Researcher: The target is an IDEAL domain-containing protein from Domibacillus: MIEYKNLSLHLSKDQLKSIVHDLAQQHYLIFWGFDRGTMILNIYHAAANNQFAFVRHRSTMELIYAKIVDDDVLIRLNRTIQFTDQAVQHEKKKTALSKEVRYKELDYYLSELHDYMKQGDMEKIAETKAILASLTTDAS

The starting nanobody, numbered sequentially rather than by an antibody scheme, is: QLQLVESGGGLVQAGGSLRLSCTASGSLYQVGWFRQGPGKEREFVAVINWKRGNKYYVDSVKGRFTISRDNAKNTLYLQMNSLKSEDTAVYYCAANLGVDDFDNYWGKGTRVTVSS

The two are predicted to dock like this:
């Protein structure tokens, strides 16, 4: 079972139709649900449900969540789109942005610490050092 | 515009049976039953592919509920046996017209109450 949360992968409606038609030919039961503004695609096979959540846009479908329990579903998804590669690149991009934001915050508080040390503000020095420590421990 | 009209809901004692019907105004591709219990989100119950007849059930109803269809009446059924209090819900018929139709059509629902 593979689960992807917080995706933002855009498919054309034609790409999604192609995937769904291929699965229907393999006797999957395919049903669209709806939950609080998202479209939920359910792909039923045997005892398993593969689930995908989309936000509908004017010309595209934005995949935001995927739960894949059938390897065959994953294989067929990858035939039409490079889902595995796109999901991996998406996670790398999110990780890089998170690191960049943290580095910008480190630079800001290091600059403040420098100023407080010149001023001799012992309370602000301690507070700023505590903030810096928390930023380095969140580097996982 | 596909229209779906459910019927057959009511009050039934635990262990009893009830048969729900859903009549459709047009052609169907996949059609099924969902339910919403008090304070809960809408959940899947059963689905059938109209032409092929293959079916899928949520685990909690397997062996107790049977989904079926009458092509001549354009009507979907849910035979509910061995009813439990946790089956109390508003039951909705839902359908799509084909794999290239990303919109579902929903009925207004029929209430099922299972008393102890």
């Amino acid at each position: 079972m593979i689960e992807y949360k917080n995706l933002s992968l855009h498919l054309s409606k034609d790409q999604l139709k192609s995937i769904v038609h291929d699965l229907a030919q393999q006797h999957y039961l395919i049903f669209w649900g709806f939950d609080r503004g998202t479209m939920i695609l359910n792909i039923y096979h045997a005892a398993a449900n593969n689930q995908f959540a989309f936000v509908r846009h004017r010309s595209t479908m934005e995949l935001i969540y995927a739960k894949i329990v059938d390897d065959d579903v994953l294989i067929r998804l990858n035939r039409t789109i490079q889902f595995t590669d796109q999901a991996v690149q998406h996670e790398k991009k999110k990780t890089a942005l998170s690191k960049e934001v943290r580095y910008k915050e480190l630079d800001y508080y290091l600059s403040e610490l420098h100023d407080y040390m010149k001023q001799g503000d012992m309370e602000k020095i301690a507070e700023t050092k505590a903030i810096l420590a928390s930023l380095t421990t969140d580097a996982s | 515009q596909l229209q779906l009209v459910e019927s057959g809901g009511g009050l039934v004692q635990a262990g009893g049976s009830l048969r729900l019907s859903c009549t459709a105004s047009g052609s169907l591709y996949q059609v099924g039953w969902f339910r919403q219990g008090p304070g809960k989100e809408r959940e899947f119950v059963a689905v059938i592919n109209w032409k092929r007849g293959n079916k899928y059930y949520v685990d909690s109803v397997k062996g107790r509920f049977t989904i079926s269809r009458d092509n001549a009446k354009n009507t979907l059924y849910l035979q509910m046996n061995s009813l439990k209090s946790e089956d109390t819900a508003v039951y909705y018929c839902a359908a799509n017209l084909g794999v290239d139709d990303f919109d579902n059509y929903w009925g207004k629902g029929t209430r099922v109450t299972v008393s102890s």

Modeller: All structures and effects discussed here come from computation, not from experiment.

Researcher: Would Q30T in the binder count as an affinity-maturing mutation?

Modeller: Yes, predicted affinity rises greatly. Q30 lies against target L29 and I30 and hydrogen-bonds to the I30 backbone. Threonine keeps that bond while shifting its packing to I30 and F31. Its short, branched side chain plausibly suits this target strand, though contacts also change elsewhere: binder N96 reaches target F31, Y56 bonds to the backbone of target A47, and D103 loses its salt bridge to target R56. Q30T joins the parent sequence.

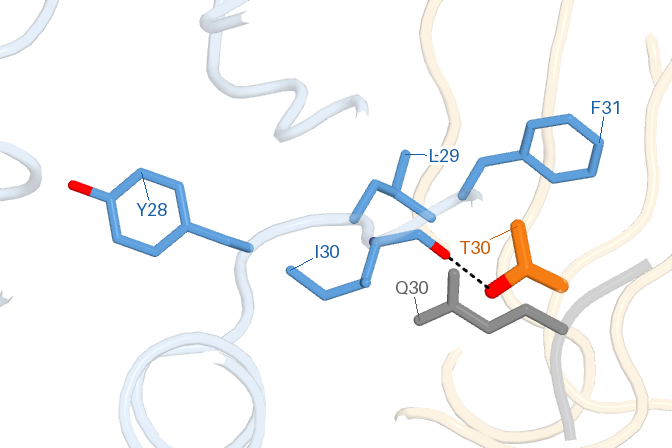
Q30T beside target Y28, L29, I30 and F31, with the old side chain gray, the new one orange and target residues blue. Only one of the repeated predictions is pictured each time, with dashes for its possible hydrogen bonds; only those that persist from model to model count as bonds in the text.

Researcher: Give a verdict on I48T: tighter, looser, or the same binding?

Modeller: About the same, as modelled. Both isoleucine and threonine only graze target L29, so there is probably little interface to gain or lose here. The parent sequence keeps I48.

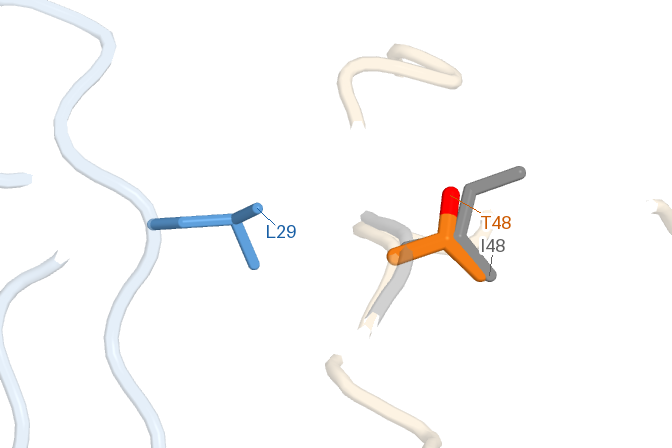
I48T near target L29.

Researcher: Does the N54L variant bind more tightly or more loosely than the parent sequence?

Modeller: More loosely, by prediction. N54 hydrogen-bonds to the backbone of target H27 and rests on L29. Leucine touches H27, but cannot make that bond and leaves L29. Binder R52 also trades its hydrogen bond to target H27 for one to the A24 backbone. Losing the polar links to H27 is the likely cost, so N54 stays.

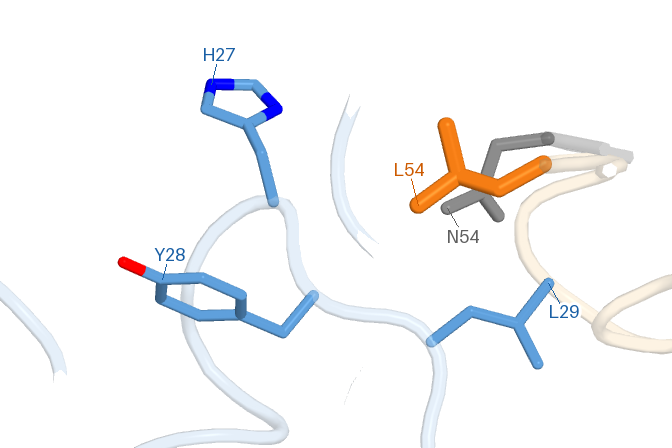
N54L with target H27, Y28 and L29.

Researcher: Say what T30M does to the interaction with the target.

Modeller: It loosens the predicted interaction considerably. Methionine reaches target L29 and F31, but gives up threonine's packing and backbone hydrogen bond at target I30. A longer hydrophobic chain seems a poor substitute for a small polar group anchored to the strand. T30 is retained.

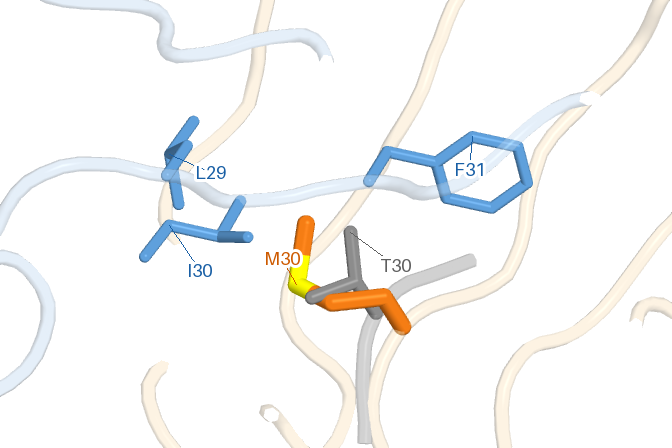
T30M with target L29, I30 and F31.

Researcher: Does Y56F make the binder less effective at binding?

Modeller: No, it is expected to be about equally effective. Removing the hydroxyl removes the hydrogen bond to the backbone of target A47, yet the ring still sits against Y44, A46, A47 and A48. This suggests that the ring matters more than the bond. With no clear gain, the parent sequence keeps tyrosine.

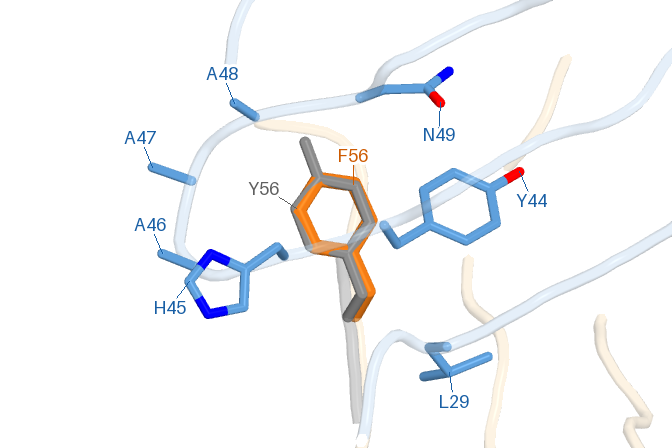
Y56F with target L29 and the stretch from Y44 to N49.

Researcher: Would Y56I mature the affinity?

Modeller: No, it erodes computed affinity. Isoleucine touches target L29 and Y44 but misses A46, A47 and A48, which tyrosine covers. Hydrophobicity alone is apparently not enough: a broad, flat ring can span that alanine-rich surface where a shorter branched chain cannot. The mutation is dropped.

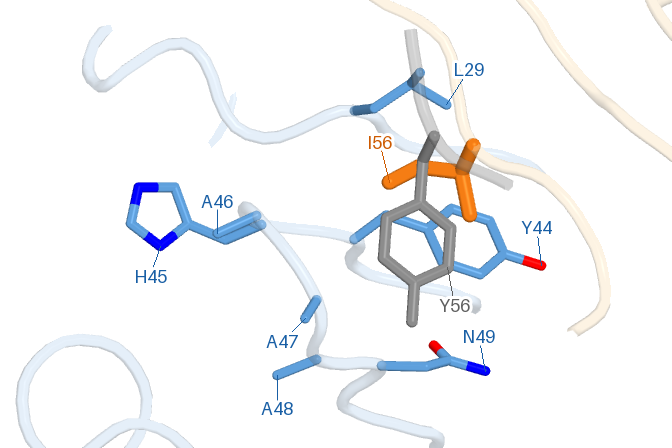
Y56I with target L29 and residues Y44 through N49.

Researcher: What is the verdict on N104F: tighter, looser, or the same?

Modeller: Tighter, according to the prediction. N104 hydrogen-bonds to the backbone of target W32 and touches G33. Phenylalanine gives up the bond but lies along F31, W32, G33 and F34. Burying this aromatic stretch probably repays the loss, and glycine, having no side chain, may leave room for the ring. Elsewhere, binder Y29 gains contact with target W32, and V47 with target F31. The parent sequence now carries Q30T/N104F.

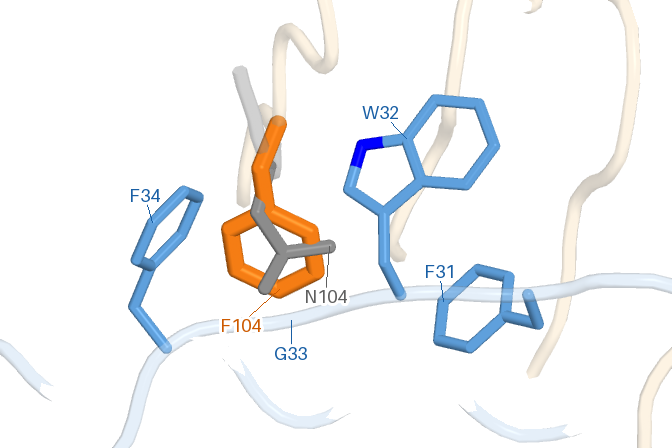
N104F with target F31, W32, G33 and F34.

Researcher: Compared with that parent sequence, does F102G bind more tightly or more loosely?

Modeller: It is modelled to bind more loosely. F102 nestles among L16, K17 and V20 of a target helix and the strand residues W32 and M39, while its backbone hydrogen-bonds to W32. Glycine only brushes M39. It likely leaves this patch uncovered and may also make the binder loop more flexible. F102 stays.

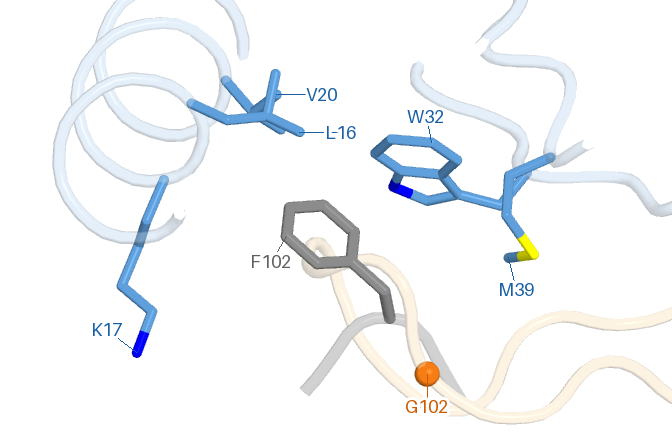
F102G with target L16, K17, V20, W32 and M39.

Researcher: What does F102L do to the interaction?

Modeller: Nothing notable; the predicted interaction holds. Leucine no longer reaches target M39, but keeps the contacts with L16, K17, V20 and W32, along with the backbone hydrogen bond. Taken with the glycine result, this suggests that the position needs hydrophobic bulk, which need not be aromatic. The parent sequence is unchanged.

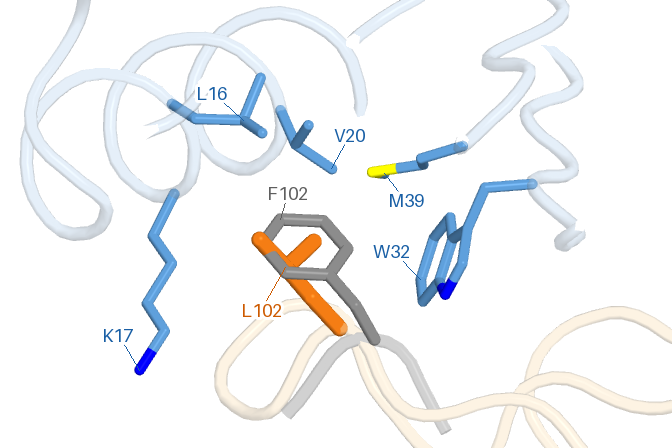
F102L with target L16, K17, V20, W32 and M39.

Researcher: Does Y56P render the binder less effective?

Modeller: Yes, predicted binding is far weaker. In the current parent sequence, Y56 rests against target Y44, A47 and A48. The proline variant has no reliably modelled placement, so its contacts cannot explain the result. Proline removes the aromatic ring and could distort the binder's backbone, but that is inference. It is not carried forward.

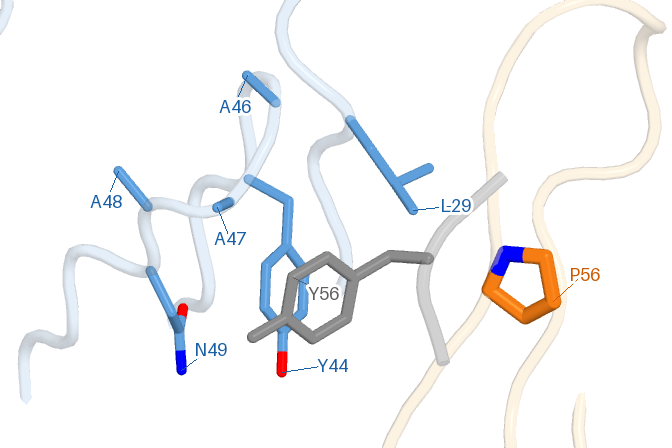
Y56P with target L29, Y44 and A46 through N49.

Researcher: Would Y56T be considered affinity-maturing?

Modeller: No, expected affinity falls sharply. Like isoleucine, threonine touches target L29 and Y44 but loses A47 and A48. It is also smaller and more polar, which may make it a poorer cover for this surface. Elsewhere, binder T30 stops packing against target I30. Y56 remains.

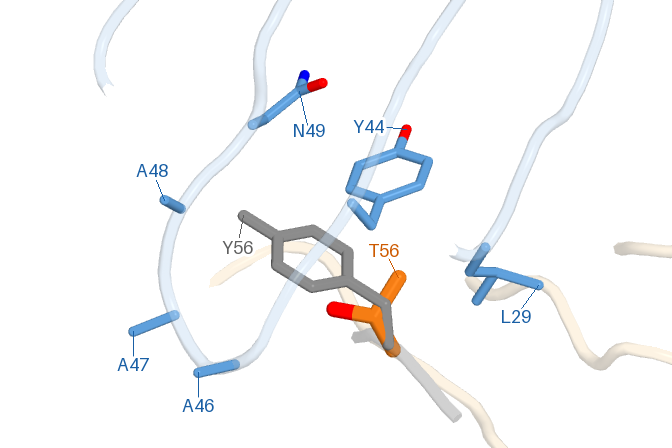
Y56T with target L29, Y44, A46, A47, A48 and N49.

Researcher: Tighter, looser, or the same for D100I?

Modeller: About the same in the prediction. D100 hydrogen-bonds to target K17 through its own backbone, whereas isoleucine packs against K17, V20, W32 and M39. Meanwhile, binder F102 loses its contact with target V20 and its backbone bond to W32. The two binder residues may compete for one patch, so that gains and losses cancel. The parent sequence keeps D100.

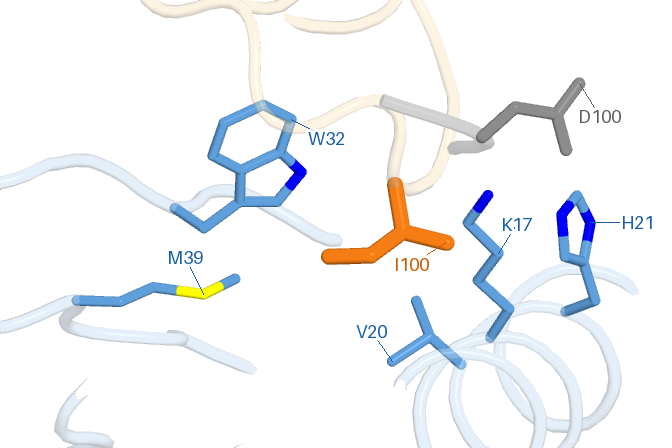
D100I, with the old binder laid onto the new pose, beside target K17, V20, H21, W32 and M39.

Researcher: Does the V47Y variant hold the target more tightly or more loosely than the parent sequence?

Modeller: Far more loosely, as computed. V47 fits against target L29, F31 and Y44. The tyrosine variant's position on the target is too uncertain to read contacts from. One plausible explanation is that a large ring crowds a space that valine already fills. V47 is kept.

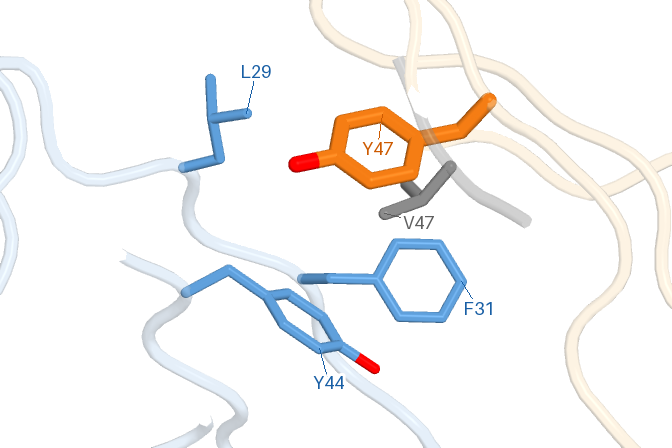
V47Y with target L29, F31 and Y44.

Researcher: Say how N96V affects the interaction.

Modeller: It greatly loosens the modelled interaction. Both residues touch target F31 and W32, but only asparagine hydrogen-bonds to the W32 backbone. Valine may leave that backbone group buried without a partner. Other contacts also lapse, including binder Y29 with target W32 and F102 with target V20, so the bond may help position the surrounding loops. N96 stays.

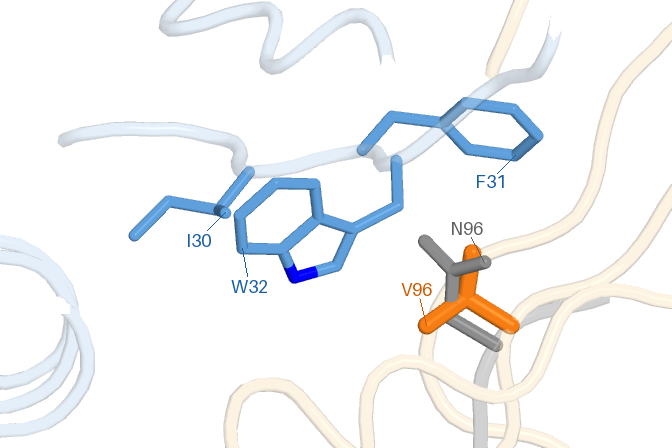
N96V with target I30, F31 and W32.

Researcher: Does D100E leave the binder less effective at binding?

Modeller: No, it is predicted to be about as effective. Glutamate forms a salt bridge with target K17 in place of the hydrogen bond from aspartate's backbone. The cost of shedding water and ordering flexible side chains may offset the attraction between the charges. The mutation is not adopted.

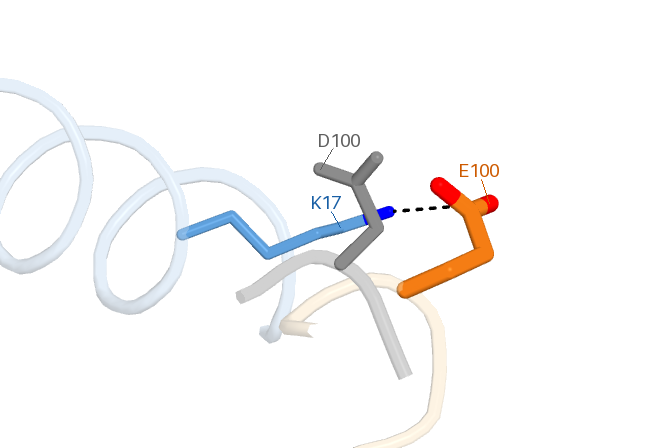
D100E beside target K17.

Researcher: Which design comes out best overall?

Modeller: Q30T/N104F, which has a confidently modelled interface and is predicted to bind far better than the starting nanobody: QLQLVESGGGLVQAGGSLRLSCTASGSLYTVGWFRQGPGKEREFVAVINWKRGNKYYVDSVKGRFTISRDNAKNTLYLQMNSLKSEDTAVYYCAANLGVDDFDFYWGKGTRVTVSS

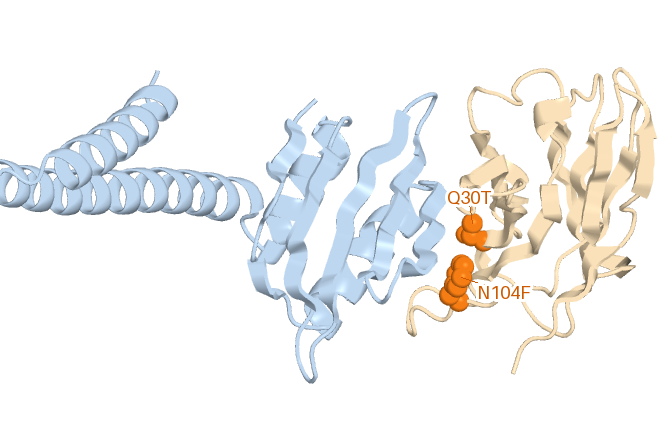
The whole final complex, with the target pale blue, the binder pale orange and the side chains introduced by Q30T/N104F as orange spheres.

Researcher: What does this target want from a binder?

Modeller: The predictions favor covering the hydrophobic side chains of the target strand from L29 to F34 while hydrogen-bonding to its backbone. On the binder, that means threonine at 30 and asparagine at 96 for the bonds, with phenylalanine at 104 and a compact valine at 47 for packing. Around that core, they favor an aromatic ring at 56 against target Y44 and the nearby alanines, asparagine at 54 near target H27, and phenylalanine or leucine at 102 between the target helix and W32.

They disfavor replacing the polar residues at 30, 54 and 96 with the hydrophobic ones tried, losing the ring at 56, stripping the side chain from 102, or putting tyrosine at 47. Extra packing or a salt bridge at 100 brings no clear predicted gain, so a new contact has to be weighed against what it displaces.